Mutations in an antibody Fv designed against a nucleotidyl transferase domain protein

The target is a polymerase nucleotidyl transferase domain-containing protein from Alphaproteobacteria.

Target sequence: MTSRLAPVLDELRRAAPDLQRRGIVHAGVFGSVARGDERPDSDIDIVIEYDVERIGDILDLVTVADAIGGMVRRRLPGSRVDVADACMLRPPVRAAVQRDAVYAF

Starting Fv, numbered sequentially along each chain: VH: QVQLQQSGPELVKPGVSVKISCKASGYSYRFESMYWVKQRPGQGLEWIGWIITYKGKTKYNEKFKGKATLTADTSSSTASMQLSSLTSEDSAVYFCARLDSKAIQYWGQGTSVTVSS VL: DIVLTQSPASLAVSLGQRATISCRASESVTRDDSIFMNWYQQKPGQPPKLLIYRVSNLASGIPARFSGSGSRTDFTLTINPVEADDVATYYCQQGSSSSVTFGSGTKLEIK

This is the structural model for those sequences.
């Protein structure tokens, strides 16, 4: 069984210059894929942190989330991708991200 | 998941100000923003502005600059809009709404403001 | 600002028939690789309810008889078949610019 972590990190790292230009300062994988205990039908959970001073409006983040989902699905067809804002995480989820997130940048 | 509860109806005289609150409950794991929308009786929807509630960054429709002021208090999970120098043209229902990664998805129940002379 | 023009302003459709609502944008509503054209239903005394997001994606809990299509400046909401519960006003909404705009609205009635 091959982990999906490395392919996802590769896509995020490859896209880092573009994502950083668009205001994303950190991007990583968390959840079951990051822990290595994912099932084939598990969501791919991605966390981002953005610099609000570089965002023209909040919809720029929606377009970035959409782009991340697209690039991951292109590499891993059929994947369900969930992009989360690091500042909006519930306390238990925030703790999980701090504990097991693997950052591409 | 996210539920938005707005403050109750306001009946006010011209020239005063009113503050409408919008309290968020439940979890949001996407993007932190709050939109404000005006709807006059029998009329369409008109965007007033948005606020990134965590960071306090705002943007206003030019039509509402000087009329509306958006604020947020993250400790109480409450966003607020103050409408100043009210006239009869400000009589409307005002909605708060939250953006998720798809669209403006979660809407408050609306707050009716009636400006009477 | 991008102006959204809906047509018709109102329409009456028999139960079981197809309703088609158009939304034309004054300029392209593409932002990067995404098209943020959304559709909302609003019944009197209620807030708007999301039906379709990003042109053609059905929102959660919305029946499949609602569909959306379009590109660049011309967008369509289709309701097929129309049911009595569909009596409402429908709004298109764009969010691809820094400002948000809503269409003028289309009132759907049963004839």
């Amino acid at each position: 069984m091959t982990s999906r972590l490395a392919p996802v990190l590769d896509e995020l790292r490859r896209a880092a210059p573009d994502l950083q230009r668009r205001g994303i300062v950190h991007a990583g994988v968390f959840g079951s894929v990051a822990r290595g205990d994912e099932r084939p039908d598990s969501d791919i959970d991605i966390v981002i942190e953005y610099d609000v001073e570089r965002i023209g409006d909040i919809l720029d983040l929606v377009t970035v989330a959409d782009a991340i989902g697209g690039m991951v699905r292109r590499r891993l067809p059929g994947s369900r991708v969930d992009v989360a804002d690091a500042c909006m995480l519930r306390p238990p989820v925030r703790a999980a991200v701090q504990r097991d997130a693997v950052y591409a940048f | 998941q996210v539920q938005l509860q707005q403050s109750g109806p306001e009946l006010v005289k011209p020239g005063v100000s009113v503050k409408i609150s919008c309290k968020a409950s439940g979890y949001s794991y996407r993007f932190e923003s709050m939109y404000w929308v005006k709807q006059r009786p029998g009329q369409g929807l008109e965007w007033i502005g948005w606020i990134i509630t965590y960071k306090g960054k705002t943007k206003y429709n030019e039509k509402f600059k000087g009329k509306a002021t958006l604020t947020a208090d993250t400790s109480s999970s409450t966003a607020s809009m103050q409408l100043s120098s009210l006239t009869s043209e400000d009589s409307a229902v005002y909605f708060c709404a939250r953006l998720d990664s798809k669209a403006i998805q979660y809407w408050g129940q609306g707050t009716s403001v009636t400006v009477s002379s | 600002d991008i102006v959204l023009t809906q047509s018709p302003a109102s329409l009456a459709v028999s139960l079981g028939q197809r309703a088609t609502i158009s939304c034309r944008a004054s300029e392209s509503v593409t932002r990067d690789d995404s098209i943020f054209m959304n559709w909302y239903q609003q019944k009197p005394g209620q807030p708007p309810k999301l039906l379709i997001y990003r042109v053609s994606n059905l929102a959660s809990g919305i029946p499949a008889r609602f569909s959306g299509s379009g590109s660049r400046t011309d967008f369509t909401l289709t309701i097929n078949p129309v049911e009595a519960d569909d009596v409402a006003t429908y709004y298109c909404q764009q969010g691809s610019s820094s400002s948000v705009t809503f269409g003028s609205g289309t009132k759907l009635e049963i004839k």

All structures and effects described here are computed, not measured, and real binding may differ.

The first mutant combines heavy S28H, F31V and D100L, and is predicted to be strongly deleterious. In the parent sequence, heavy F31 in CDR-H1 lies against a largely nonpolar patch formed by target I48, L61, V62, A65 and D85, while heavy S28 and D100 only graze the target. The mutant has no reliable binding pose. Valine may be too short to fill the patch, although the three effects cannot be separated.

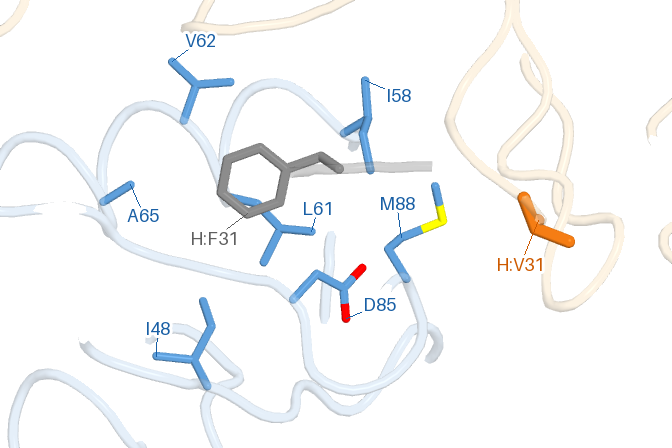
Heavy F31V, overlaid on the parent pose near target I48, L61, V62, A65 and D85, with the old side chain gray, the new one orange and target residues blue. The close-ups each come from a single predicted structure, whose polar contacts are dashed; the discussion ignores those that don't recur across predictions.

Heavy S28T, Y29F and E32Y, all in CDR-H1, are together predicted to impair binding severely. Before mutation, heavy E32 rests on target M88, and heavy S28 and Y29 brush the same region. Afterwards the Fv cannot be placed with confidence. A bulky tyrosine at position 32 might crowd M88, or the hydroxyl at position 29 might be missed. The parent sequence stands.

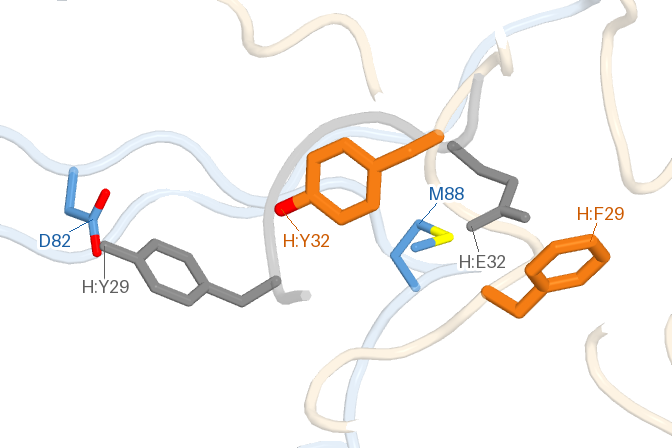
Heavy Y29F and E32Y, overlaid on the parent pose beside target D82 and M88.

Light S97T, in CDR-L3, is predicted to improve binding greatly. Serine and threonine both make only glancing contact with target D57, so the residue's own contacts do not explain the gain. Nearby, light S98 now lies against target D57, and heavy W50 against target G56. The branched threonine may steady the loop and help seat its neighbors. This mutant becomes the parent sequence.

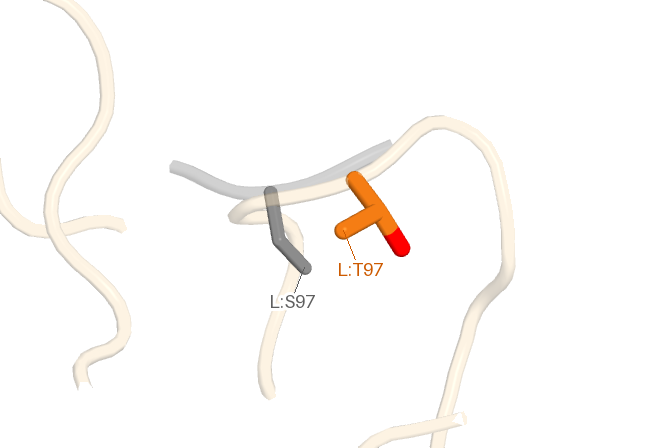
Light S97T, with no target residue close enough to be drawn.

Pairing heavy G26T with light R54H is predicted to be strongly deleterious. Light R54, in CDR-L2, forms a salt bridge with target D66, whereas the shorter, mostly uncharged histidine makes no lasting contact. Heavy position 26 stays off the target, but replacing glycine can restrict a loop's backbone, and CDR-H1 does lose the salt bridge from heavy R30 to target D82. Either mutation could be responsible, and neither is kept.

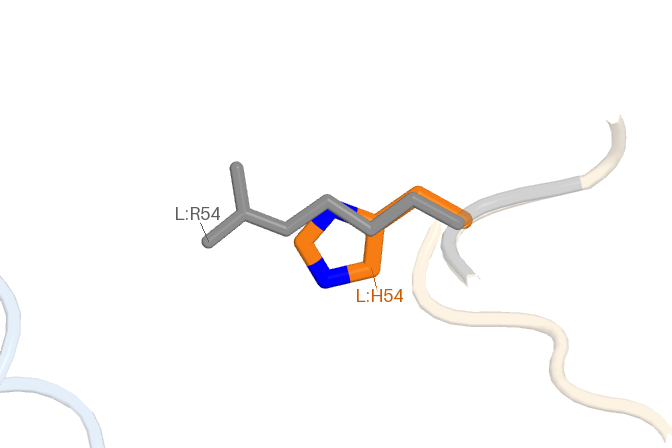
Light R54H, with the parent laid onto the mutant pose and no target residue close enough to be drawn.

The double mutant heavy E32H and S101G is predicted to be beneficial. Histidine keeps the contact that glutamate made with target M88, and position 101 in CDR-H3 still only skims target V62. Heavy Y29 gains contact with target D82 and heavy F31 with target Y50, while the heavy R30 salt bridge and the contact of F31 with target A65 disappear. An uncharged ring plausibly suits methionine and this acidic surface better than a carboxylate does, though the glycine may also contribute. Both mutations enter the parent sequence.

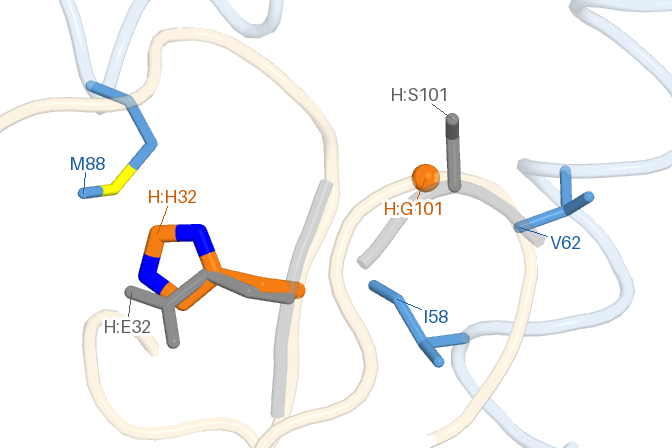
Heavy E32H and S101G with target I58, V62 and M88.

Heavy R30T and L99F with light S34I are predicted to impair binding. In CDR-H3, phenylalanine keeps the leucine's contacts with target I58 and L59 and extends to V62. Light I34, in CDR-L1, reaches target T63 and D66, where serine had no stable contact, and heavy position 30 remains peripheral. Meanwhile heavy Y29 loses its hydrogen bond to target D82 and its packing against D82 and A84. Added contact does not guarantee a better design, and the mutant is set aside.

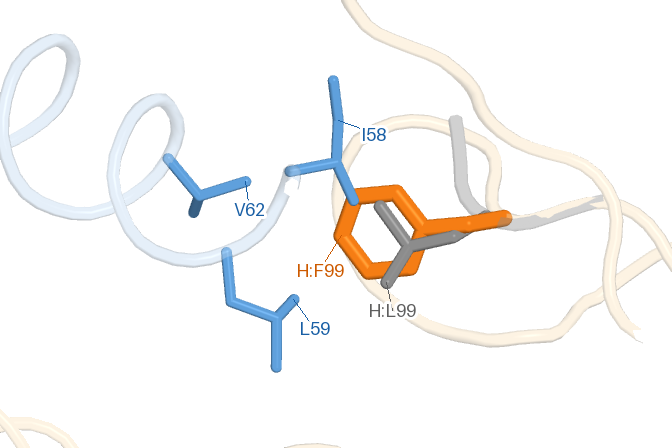
Heavy L99F with target I58, L59 and V62.

A mutant carrying heavy Y29D, F31V and G101V is predicted to be highly deleterious. In the parent sequence, heavy Y29 runs along target D82 to D85, with a backbone hydrogen bond to D85, and heavy F31 sits among target I48, Y50, I58, L61, V83 and D85. Neither replacement holds a contact. The pose shifts, and heavy V101 instead meets target L61, A65 and A84. Loss of the phenylalanine ring and repulsion between the new aspartate and the target's aspartates are both plausible causes.

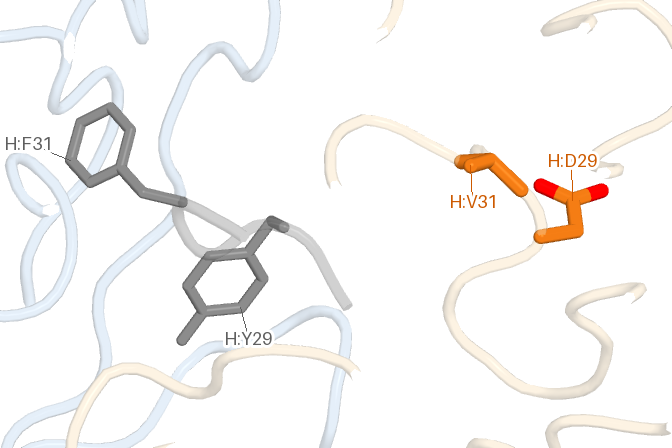
Heavy F31V and Y29D, with the parent laid onto the mutant pose and no target residue close enough to be drawn.

Heavy F31L together with light R31G is also predicted to impair binding severely, leaving no credible pose. Leucine is hydrophobic but lacks the broad face that phenylalanine presents to the patch around target I48 and L61. Light R31, in CDR-L1, forms salt bridges with target D57 and D60 and leans on L59, none of which a glycine can reproduce. Two likely anchors change at once, so their shares of the loss are unknown.

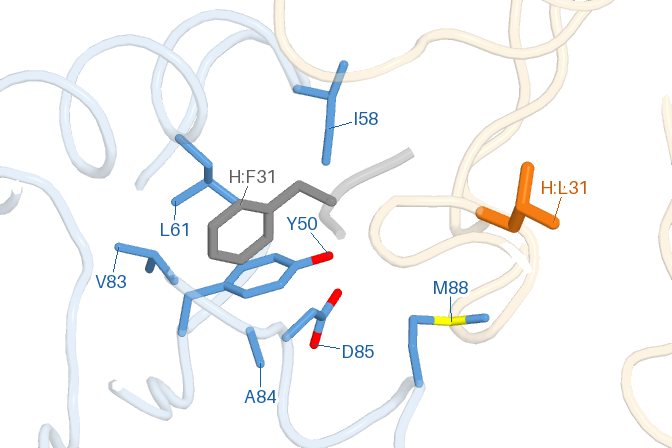
Heavy F31L, overlaid on the parent pose among target Y50, I58, L61, V83, A84, D85 and M88.

The combination of heavy S28T, Y29S and K55L is predicted to be neutral. Serine gives up the tyrosine's contacts along target D82 to D85 and, like position 28, merely grazes target M88. In CDR-H2, leucine keeps the lysine's contacts with target Y50 and V52 and adds C87, and the salt bridge from heavy R30 to target D82 returns. Gains may offset losses here, but the tyrosine appears to be replaceable in this setting. The parent sequence is unchanged.

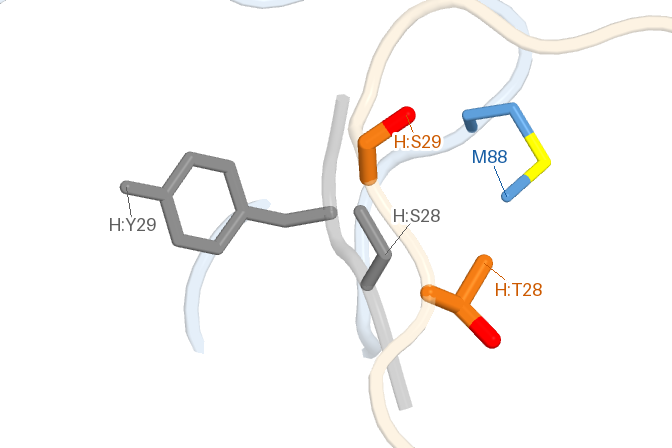
Heavy Y29S and S28T near target M88, with the parent laid onto the mutant pose.

Heavy Y29Q and W50L with light F36G are predicted to be strongly deleterious. In the parent sequence, heavy W50 in CDR-H2 covers target G56 and D57, and light F36 in CDR-L1 lies on target L59, V62 and T63. The mutant loses both rings, along with that of heavy Y29, and has no dependable pose. Since an earlier mutant tolerates serine at position 29, the other two mutations are the likelier causes.

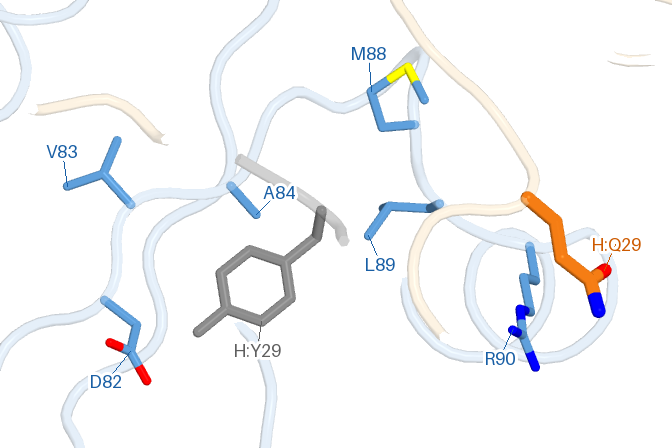
Heavy Y29Q, overlaid on the parent pose near target D82, V83, A84, M88, L89 and R90.

Bringing together heavy R30T, K55L and L99F is predicted to improve binding. Heavy L55 again adds target C87 to Y50 and V52, and heavy F99 adds target V62 to I58 and L59, so both extend over nonpolar surface. Heavy T30 loses the arginine's faint contacts, heavy F31 gains target V62 and A65, and heavy Y29 trades target D82 and A84 for R90. That loss at Y29 also occurs in the deleterious mutant with light S34I, so it is unlikely to explain that result alone. Each of the three mutations has appeared before in a mutant that brought no benefit, which suggests that context matters. All three join the parent sequence.

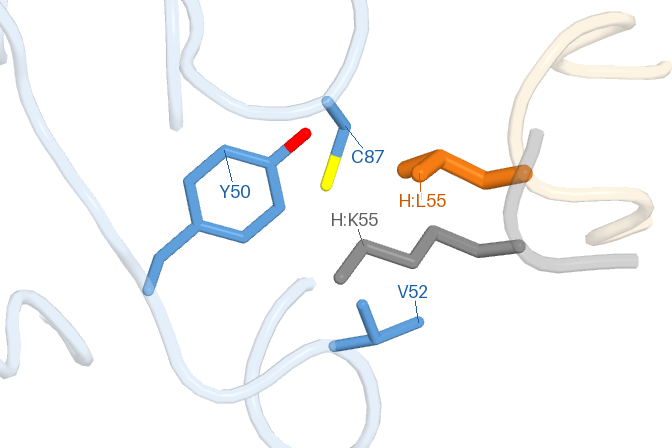
Heavy K55L with target Y50, V52 and C87.

Heavy F31Y, I52Y and F99S are together predicted to impair binding severely, and no trustworthy pose remains. Tyrosine at position 31 would push a hydroxyl into a mostly nonpolar site. Tyrosine at position 52, in CDR-H2, is much larger than the isoleucine that fits against target D57 and I58. Serine at position 99 is too small and polar to cover target I58, L59 and V62. Any of these could account for the loss.

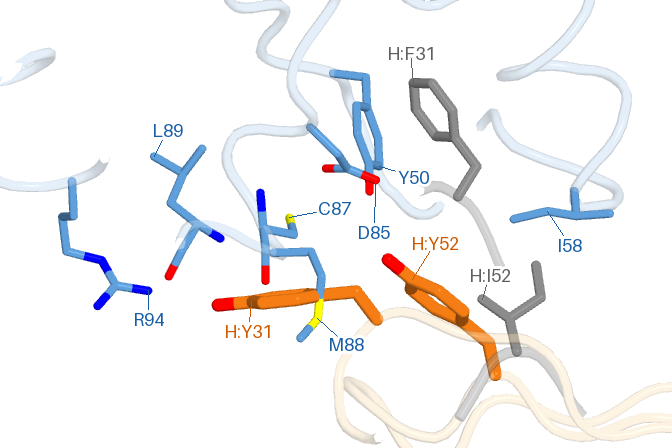
Heavy F31Y and I52Y, overlaid on the parent pose near target Y50, I58, D85, C87, M88, L89 and R94.

For light V55A, in CDR-L2, the predicted effect is neutral. Neither side chain maintains contact with the target, which is probably why the trimming is tolerated. Light S98 loses its packing against target D57 at no evident cost. The parent sequence keeps its valine.

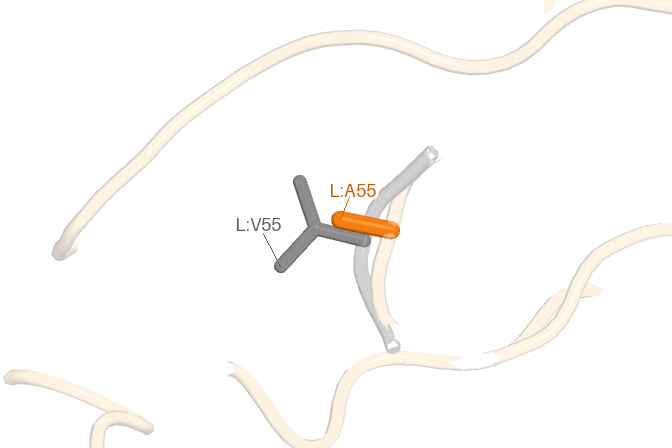
Light V55A, with no target residue close enough to be drawn.

Light F36S alone is predicted to be strongly deleterious. The phenylalanine lies across L59 and T63 on a target helix, and with serine in its place no convincing pose is found. This single mutation isolates the position and agrees with the earlier mutant containing F36G. A large hydrophobic side chain seems necessary to cover this face of the helix, and perhaps to support the surrounding loops.

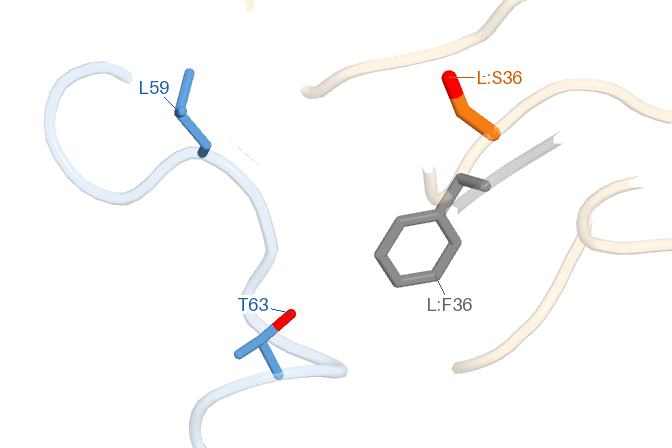
Light F36S with target L59 and T63.

Heavy S28T with I104L is predicted to leave binding essentially unchanged. Both mutations are conservative, and neither position, in CDR-H1 and CDR-H3 respectively, engages the target consistently before or after. They are not carried forward.

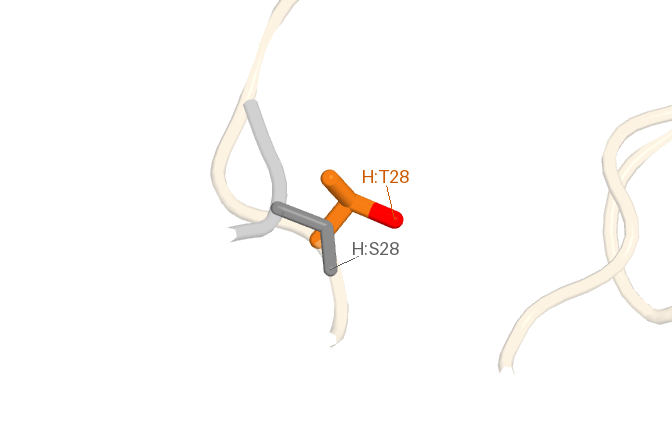
Heavy S28T in the double mutant, with no target residue close enough to be drawn.

On its own, heavy S28T is likewise predicted to be neutral, and is not retained. Threonine just brushes target M88, where serine had no lasting contact. This suggests that the large loss in the earlier mutant with Y29F and E32Y arises from one or both of those mutations.

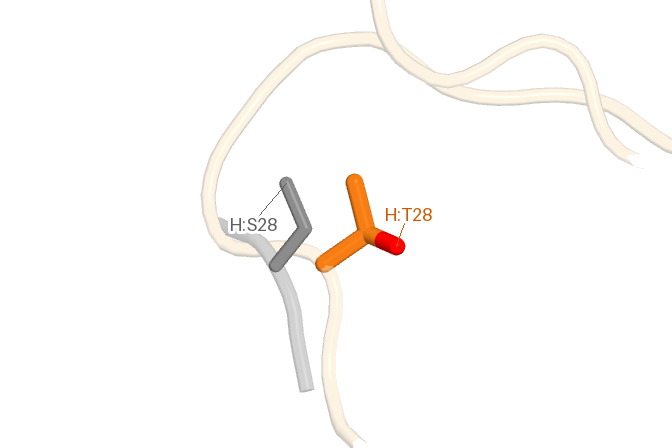
Heavy S28T alone, with no target residue close enough to be drawn.

Heavy F99R is predicted to impair binding severely. Phenylalanine here rests on target I58, L59 and V62, and the arginine mutant cannot be reliably placed. Although the target has several acidic residues, this spot is hydrophobic, and burying a charge in it is probably costly. Leucine and phenylalanine both support a pose, whereas the mutants with arginine or serine do not.

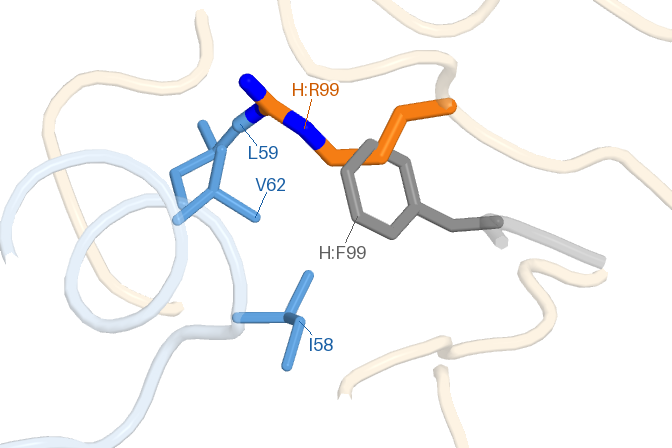
Heavy F99R with target I58, L59 and V62.

Light S34I, taken singly, is predicted to be neutral and is not kept. Isoleucine reaches target D66, which serine did not, and heavy K57 gains contact with target I55, but light R54 loses its salt bridge to D66. These changes may cancel. The result suggests that this salt bridge is not indispensable, and that its loss may not fully explain the earlier mutant containing R54H.

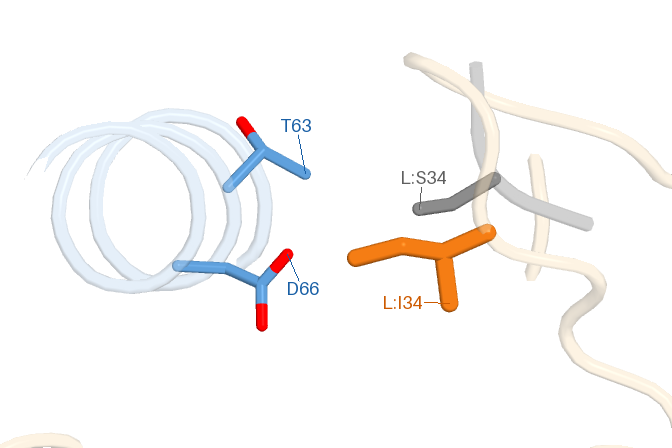
Light S34I with target T63 and D66.

The best design carries heavy R30T, E32H, K55L, L99F and S101G, and light S97T. It has a confidently modelled interface and is predicted to bind much better than the starting Fv.

Final sequence: VH: QVQLQQSGPELVKPGVSVKISCKASGYSYTFHSMYWVKQRPGQGLEWIGWIITYLGKTKYNEKFKGKATLTADTSSSTASMQLSSLTSEDSAVYFCARFDGKAIQYWGQGTSVTVSS VL: DIVLTQSPASLAVSLGQRATISCRASESVTRDDSIFMNWYQQKPGQPPKLLIYRVSNLASGIPARFSGSGSRTDFTLTINPVEADDVATYYCQQGSTSSVTFGSGTKLEIK

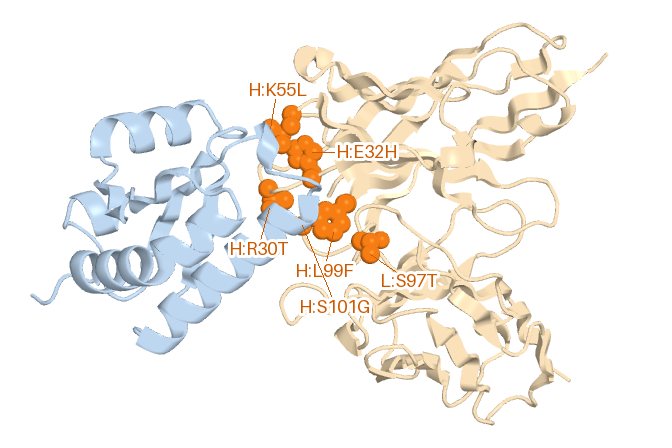
The whole final complex, with the target pale blue, the Fv pale orange and side chains that differ from the start shown as orange spheres.

The predictions favor a binder that covers the target's hydrophobic helical surface from I58 to A65. Heavy position 31 faces target I48, I58, L61, V62 and A65, heavy 99 faces I58, L59 and V62, and light 36 faces L59 and T63. Phenylalanine is the preferred residue at all three. Single mutations support the importance of the latter two, while the evidence at heavy 31 comes only from combinations. Heavy W50 and I52 continue the cover over target G56 to I58, and heavy L55 and H32 suit the nonpolar edges at target Y50, V52, C87 and M88.

Around this core, the favored design matches polar groups locally. Light R31 pairs with target D57 and D60, light D32 with R22 and T63, and, perhaps less critically, light R54 with D66. Heavy Y54 hydrogen-bonds to target D85, heavy K57 to the backbone of V52 and I55, and light S98 to D57, though none of these is tested singly. Threonine is strongly favored over serine at light 97, apparently for indirect reasons.

The predictions disfavor small, polar or charged replacements for the core phenylalanines, and every mutant that alters heavy F31, even to leucine or tyrosine, fares much worse. Conservative changes at heavy 28, heavy 104 and light 55 are expected to be tolerated but to offer no gain.